The target is a bacterial lipocalin-like domain-containing protein.

Target sequence: MDPLLQHWIHSHEEDTDTEMVFRPASFNFPPARGRKGFELSPDGALIDYGIGPADRRQQTSGKWKRTGDDLTLDAGARRVLKIVSVSNDRLVAKK

Starting nanobody, numbered sequentially along the chain: DVQLQASGGGSVQAGGSLRLSCVASQNLSRFNVVGWYRQVPGSQRERVALIINGVISYAGSVEGRFTISRDNAKNSIYLQMNNLKPEDSAVYYCRAESTDGYWGQGTQVTVSS

The structures here are all predictions, and every verdict on binding was computed from them rather than measured.

## Mutant 1: Ser57→Asn

Ser57, in the nanobody's CDR2, lay against the target's Glu14 and hydrogen-bonded to it. Replacing it with asparagine brought a large predicted loss, and the starting design remained the parent. The mutant had no reliable binding pose. Asparagine can also donate hydrogen bonds, but its longer amide may not have suited the geometry that served serine.

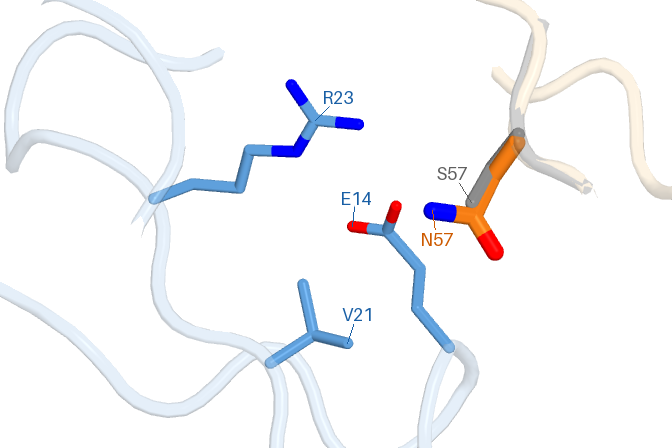
Ser57→Asn overlaid on the parent's pose near target Glu14, Val21 and Arg23, with the old side chain gray, the new one orange and target residues blue. Throughout, dashed lines are the polar contacts of just the one model drawn; the text goes by what most predictions agree on, which may be fewer bonds.

## Mutant 2: Ile52→Leu/Ser98→Thr

Ile52 in CDR2 touched the target's Glu14, Phe27 and Pro30, while Ser98 in CDR3 had no lasting contact. The modelled interface was about as good as before, and neither substitution was kept. Leu52 retained Glu14 and Pro30 but traded Phe27 for Glu13, and Thr98 stayed unengaged. In this pose, a hydrophobic isomer apparently offered an even exchange.

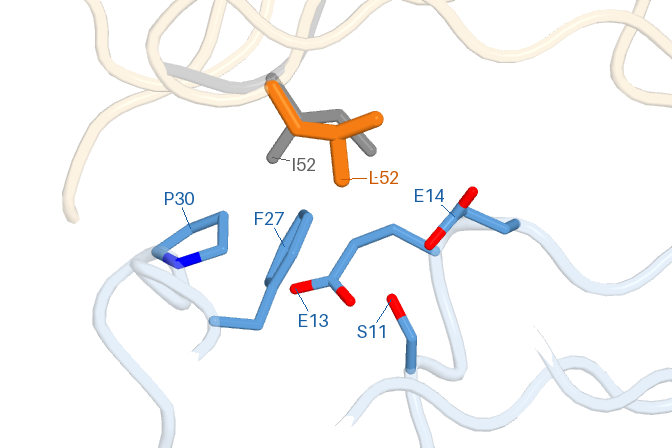
Ile52→Leu among target Glu13, Glu14, Phe27 and Pro30.

## Mutant 3: Glu97→Trp/Thr99→Ile

Neither Glu97 nor Thr99, both in CDR3, had a steady hold on the target. With tryptophan and isoleucine in their places the modelled interface improved, and this mutant became the parent.

Trp97 rested against the target's Glu13, and Ile99 against its Pro31. Two idle polar side chains had given way to groups with more nonpolar surface to bury, and a negative charge had been removed near an acidic helix. Either substitution, or both, could have supplied the gain.

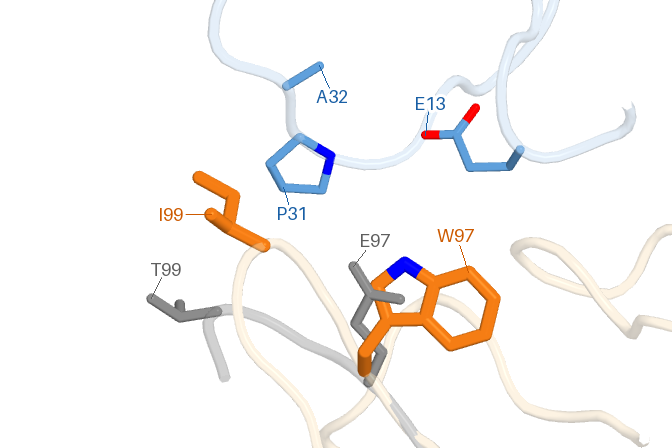
Glu97→Trp/Thr99→Ile beside target Glu13, Pro31 and Ala32.

## Mutant 4: Ser57→Trp

The nanobody's Ser57, still touching and hydrogen-bonding to target Glu14, was exchanged for tryptophan. The result was a large predicted gain, and the substitution was carried forward.

Trp57 lay against the target's Arg90. An indole ring offers a broad face to arginine's aliphatic stem and charged tip, which probably made this pairing favorable. The wider interface shifted too. Framework Tyr37 gained a hydrogen bond to the backbone of target Asp15, and framework Gln44 one to target Thr18. The binder's Val33 moved from target Pro30 to Glu13, while its Asn32 left Pro31 and its Leu50 left Glu13. Some of the benefit may therefore have come from reseating the whole nanobody.

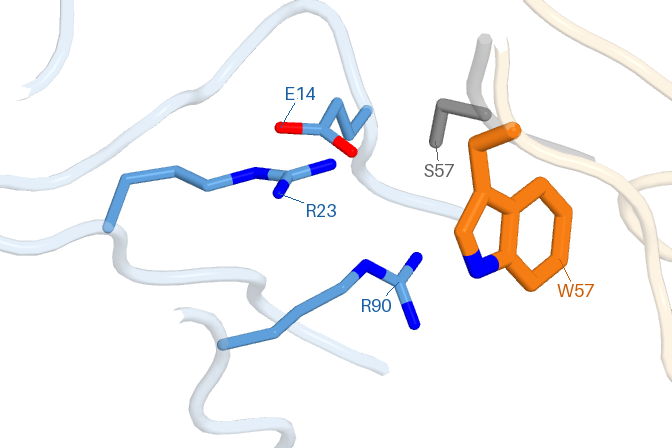
Ser57→Trp with target Glu14, Arg23 and Arg90.

## Mutant 5: Trp57→Asp

Aspartate took the place of Trp57, the binder's contact with target Arg90. The modelled interface deteriorated sharply, so the parent stood. No dependable pose emerged. An acid might seem a natural partner for arginine, but aspartate is short, lacks a ring face and may have been repelled by the target's Glu14.

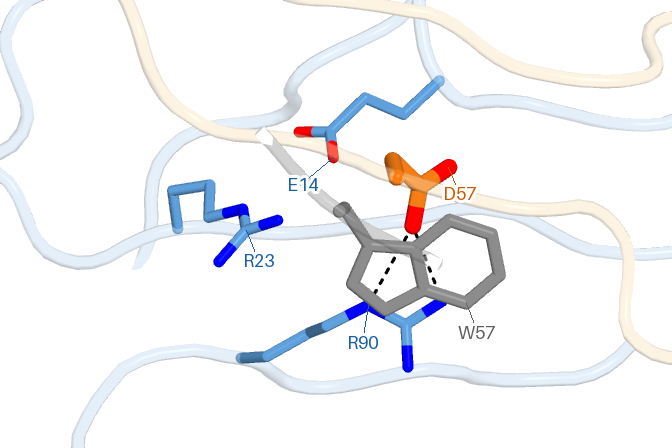
Trp57→Asp near target Glu14, Arg23 and Arg90.

## Mutant 6: Trp97→Glu

In the parent, Trp97 leaned on the target's His12 and Glu13 and hydrogen-bonded to the Glu13 backbone. Restoring the original glutamate caused a large predicted loss and was rejected. The complex could no longer be placed with certainty. This single substitution showed that Trp97 mattered in its own right, probably through its bulk and hydrogen bond. Glutamate had been compatible with the starting pose, so charge repulsion is unlikely to be the whole story.

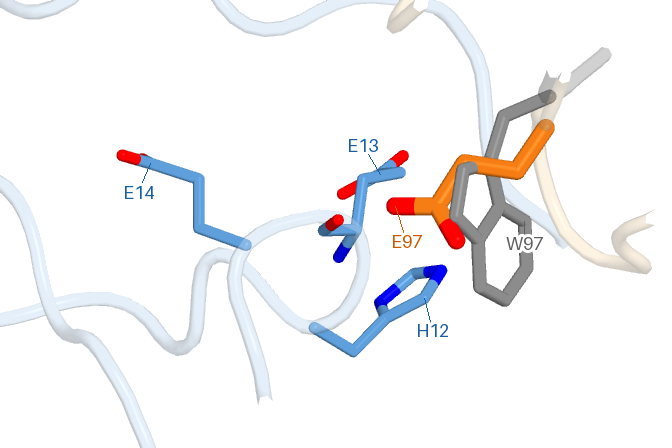
Trp97→Glu overlaid on the parent's pose at target His12, Glu13 and Glu14.

## Mutant 7: Asn53→Pro/Asp100→Asn

Asn53 in CDR2 hydrogen-bonded to the backbone of target Asn28 and touched Pro30, while Asp100 in CDR3 formed a salt bridge with target Arg33. The predicted loss was severe, and the pair was dropped. The models settled on no binding arrangement. Proline cannot donate a hydrogen bond and neutral asparagine cannot form a salt bridge, so either substitution could have been responsible.

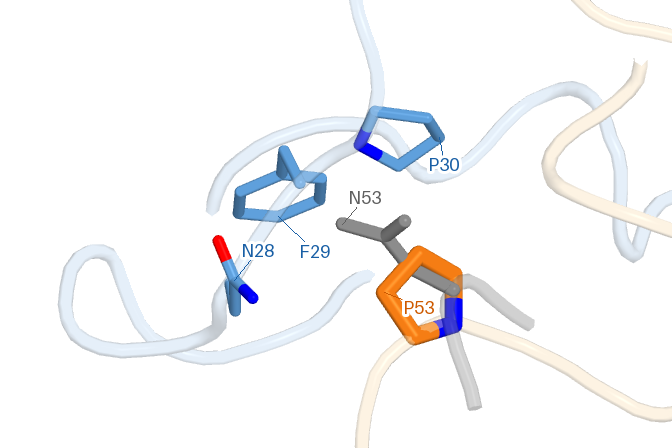
Asn53→Pro overlaid on the parent's pose by target Asn28, Phe29 and Pro30.

## Mutant 8: Trp57→Thr/Trp97→Gln

This mutant replaced both Trp57, which met target Arg90, and Trp97, which met His12 and Glu13. Its modelled interface deteriorated greatly, leaving the parent in place.

Thr57 touched and hydrogen-bonded to target Glu14, as serine once had, and Gln97 only grazed Glu13. The binder's Asn32, Val33 and Leu50 regained their earlier contacts, while the hydrogen bonds from Tyr37 to target Asp15 and from Gln44 to Thr18 vanished. A small hydroxyl residue at position 57 thus seemed to support the original, less favorable seating.

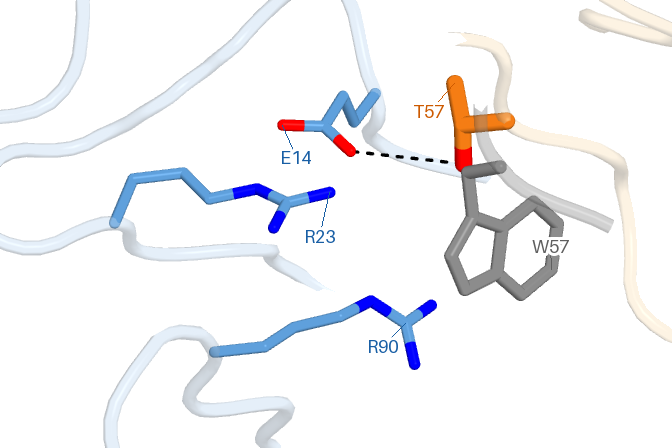
Trp57→Thr beside target Glu14, Arg23 and Arg90.

## Mutant 9: Asn53→Arg/Trp57→Thr

Both substitutions fell in CDR2, where Asn53 held the target's Asn28 backbone and Pro30, and Trp57 its Arg90. A large predicted loss followed, and neither was retained. This time no trustworthy pose appeared. Thr57 had allowed one in mutant 8, which casts suspicion on the long Arg53, although the two mutants also differed at position 97.

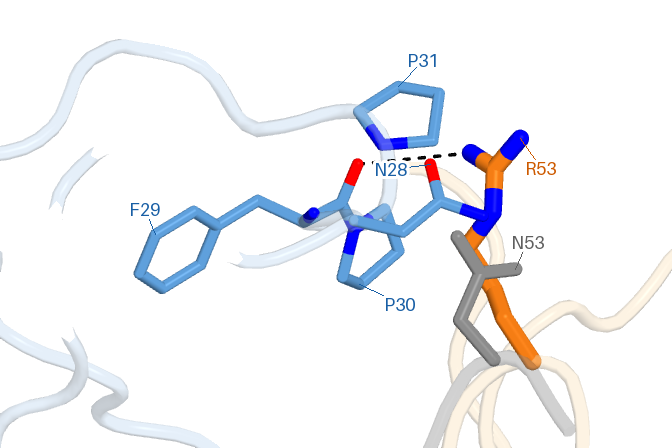
Asn53→Arg next to target Asn28, Phe29, Pro30 and Pro31.

## Mutant 10: Trp57→Asp/Trp97→Gln

The binder again gave up the rings that touched target Arg90, His12 and Glu13, now for aspartate and glutamine. The modelled interface deteriorated heavily, and the parent was kept. Its docking was left unresolved, unlike that of mutant 8, which differed only in having threonine at position 57. Aspartate therefore looked the poorer fit there.

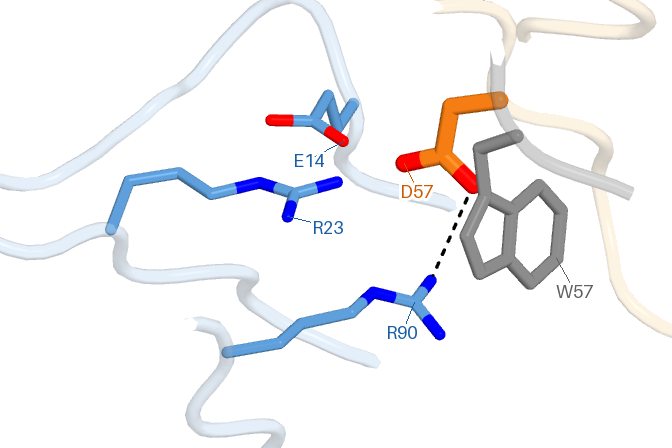
Trp57→Asp with target Glu14, Arg23 and Arg90.

## Mutant 11: Ile52→Asp

The binder's Ile52 now sat against the target's Glu14 and Phe27. Aspartate here produced a steep predicted loss and went no further. No convincing complex formed. The likely cost was twofold: Phe27 lost a hydrophobic partner, and a carboxylate arrived beside the like-charged Glu14.

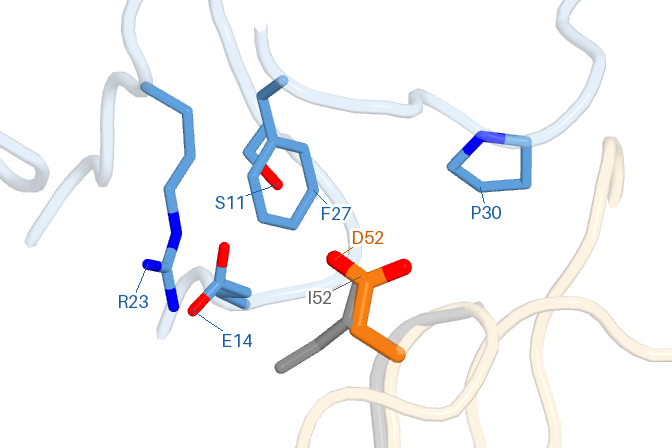
Ile52→Asp overlaid on the parent's pose among target Glu14, Arg23, Phe27 and Pro30.

## Mutant 12: Asn53→Arg/Asp100→Ser

Asn53 engaged the target's Asn28 and Pro30, and Asp100 paired with its Arg33. With arginine and serine substituted, the modelled interface deteriorated badly, and the parent carried on. The binding mode was uncertain. Arginine may have been too long for the close approach to the loop backbone, and serine gave up the charge pairing, but their effects could not be separated.

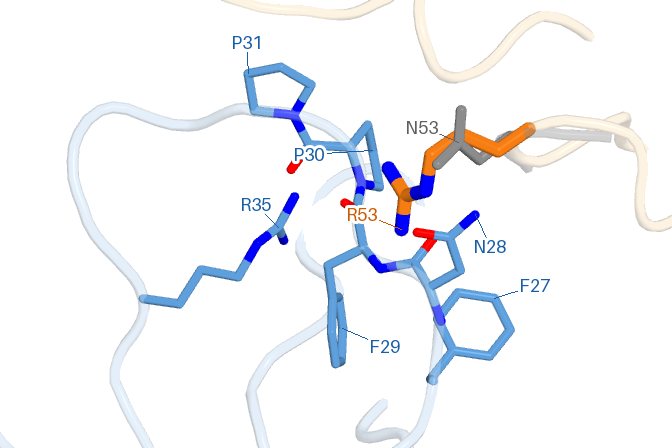
Asn53→Arg overlaid on the parent's pose near target Phe27, Asn28, Pro30 and Arg35.

## Mutant 13: Asn32→Asp/Ile52→Thr

Asn32 in CDR1 touched target Pro30, and Ile52 touched Glu14 and Phe27. These substitutions were discarded after a large predicted loss. The nanobody found no well-defined position. Threonine is branched like isoleucine but smaller and more polar, so it may have covered Phe27 poorly. Placing a charge against Pro30 could also have been costly.

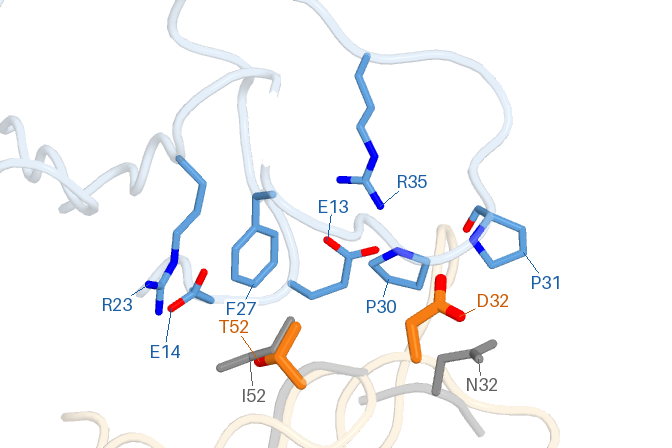
Asn32→Asp/Ile52→Thr overlaid on the parent's pose around target Glu14, Phe27, Pro30 and Pro31.

## Mutant 14: Ile52→Val/Trp57→Gln

Valine shortened the binder's contact with target Glu14 and Phe27 by one carbon, and glutamine replaced its ring against Arg90. The predicted loss was again large, and the parent stayed. No pose could be trusted. Losing Trp57 could plausibly explain this alone, so the mutant said little about valine.

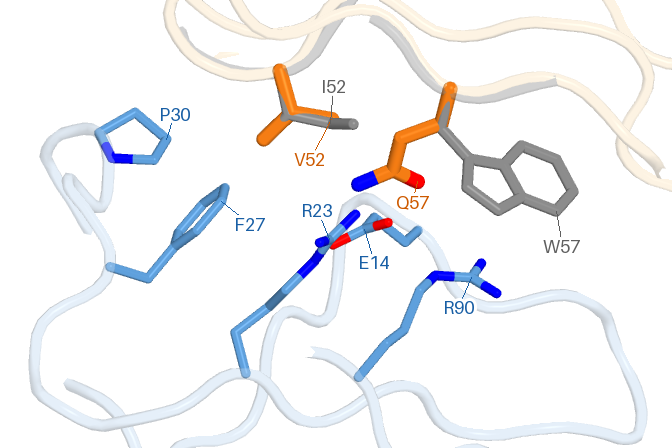
Ile52→Val/Trp57→Gln overlaid on the parent's pose near target Glu14, Phe27 and Arg90.

## Mutant 15: Leu50→Pro/Ser98→Arg

Leu50 in CDR2 rested on target Glu14, while Ser98 in CDR3 just brushed Pro31. The modelled interface deteriorated drastically, and both substitutions were set aside. The prediction yielded no firm placement. Proline may have distorted the nanobody strand leading into CDR2, or arginine may have crowded the target's loop.

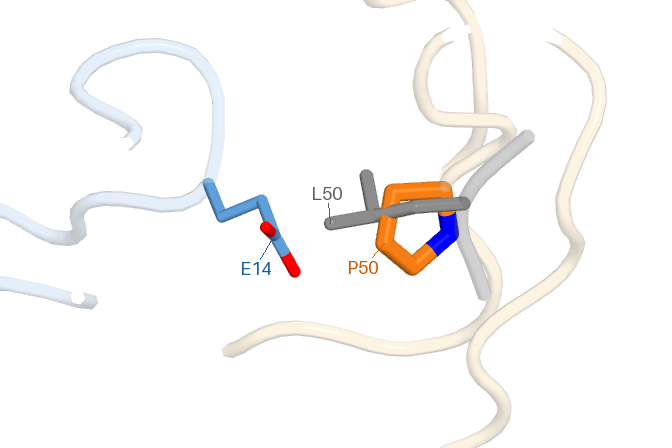
Leu50→Pro overlaid on the parent's pose beside target Glu14.

## Mutant 16: Leu50→Phe/Val55→Thr

Within CDR2, Leu50 touched the target's Glu14 and Val55 its Phe27. Phenylalanine and threonine gave a clear predicted gain, making this mutant the new parent.

Phe50 and Thr55 kept those same partners. The new contacts came from the unchanged Asn53, which added hydrogen bonds to target Asn28 through both its backbone and its side chain. The larger ring and the similarly shaped but more polar threonine may have settled CDR2 more snugly, though neither was tested alone.

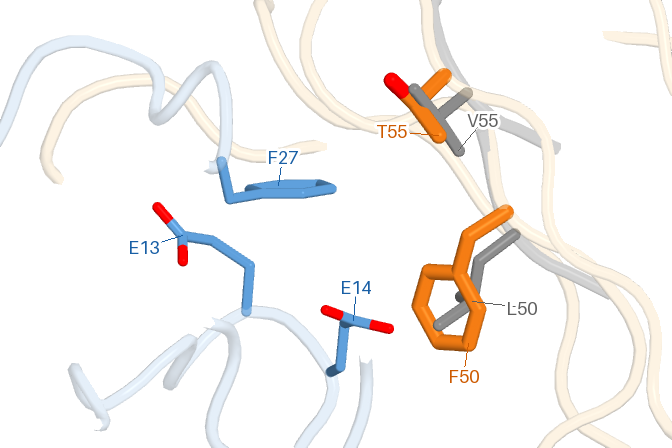
Leu50→Phe/Val55→Thr with target Glu13, Glu14 and Phe27.

## Mutant 17: Val33→Leu/Ile52→Tyr

Two binder side chains grew: Val33 in CDR1, which touched target Glu13, and Ile52, which touched Glu14 and Phe27. A large predicted loss resulted, and the parent was unchanged. No credible pose remained. Both sites were already in contact with the target, so extra bulk at either may have held the surfaces apart.

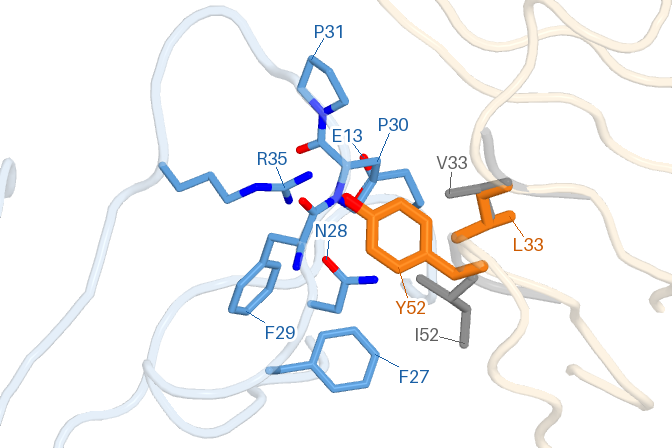
Val33→Leu/Ile52→Tyr overlaid on the parent's pose near target Glu13, Phe27 and Pro30.

## Mutant 18: Ile52→Tyr/Asn53→Leu

Ile52 lay against target Glu14 and Phe27. Its neighbor Asn53 by now hydrogen-bonded to the target's Asn28 and the Phe29 backbone, and also touched Pro30. The modelled interface deteriorated severely, and the mutant was not adopted. Its orientation on the target was indeterminate. Leucine is close to asparagine in size but lacks its hydrogen-bonding amide, and tyrosine may again have been too large.

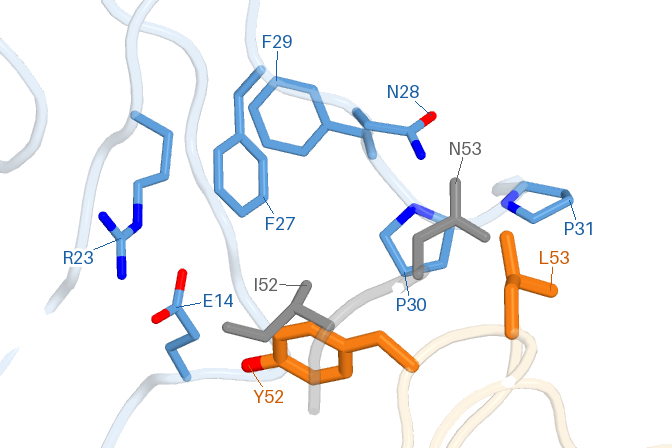
Ile52→Tyr/Asn53→Leu among target Glu14, Phe27, Asn28, Phe29 and Pro30.

## Mutant 19: Ile52→Leu/Ile99→Leu

Leucine replaced both Ile52, against target Glu14 and Phe27, and Ile99, which stretched along the target's Pro31, Ala32 and Arg33. The pair brought a large predicted loss and was not kept. No reliable complex was obtained, and the contacts do not explain why. Leu52 had been tolerated in mutant 2, so perhaps position 99 needed isoleucine's shape, or the reseated interface had become stricter at position 52.

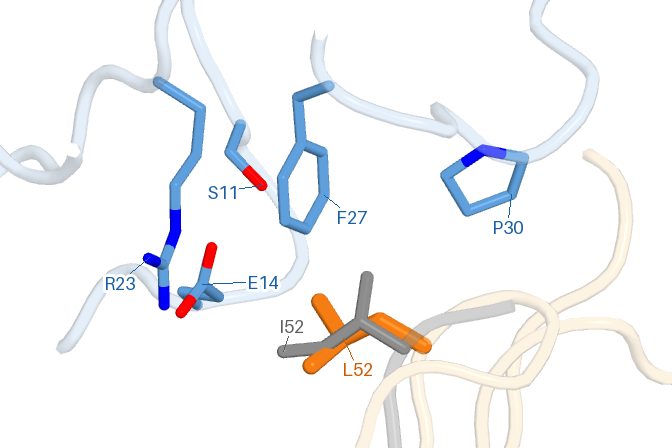
Ile52→Leu near target Glu14, Arg23, Phe27 and Pro30.

## What the predictions favor

The best design was mutant 16, which carried Leu50→Phe/Val55→Thr/Ser57→Trp/Glu97→Trp/Thr99→Ile. It had a well-defined modelled interface and a large predicted gain over the start.

Final sequence: DVQLQASGGGSVQAGGSLRLSCVASQNLSRFNVVGWYRQVPGSQRERVAFIINGTIWYAGSVEGRFTISRDNAKNSIYLQMNNLKPEDSAVYYCRAWSIDGYWGQGTQVTVSS

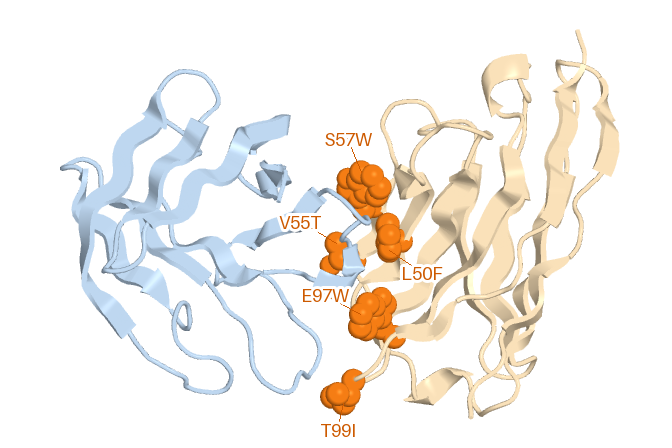
The whole final complex, with the target pale blue, the nanobody pale orange and side chains that differ from the start as orange spheres.

The predictions favored tryptophan at binder positions 57 and 97, one against target Arg90 and the other against His12 and Glu13. These were the best-supported choices, since single substitutions tested each. Between them, the target's Glu14 and Phe27 suited a medium-sized hydrophobic residue at position 52, preferably isoleucine, flanked by Phe50 and Thr55.

Along the target's loop, the models favored hydrogen bonding from Asn53 to target Asn28 and Phe29, and nonpolar contact from Ile99 to target Pro31, Ala32 and Arg33. That evidence came only from paired substitutions. The framework also took part, with Tyr37 and Gln44 hydrogen-bonding to the target and Arg47 forming a salt bridge with its Glu19.

The predictions argued against acidic residues at binder positions 52, 57 and 97, beside the target's acidic helix, and against trading either tryptophan for a smaller polar residue. More tentatively, they disfavored tyrosine at position 52, proline in CDR2, and replacing Asn53 or Asp100.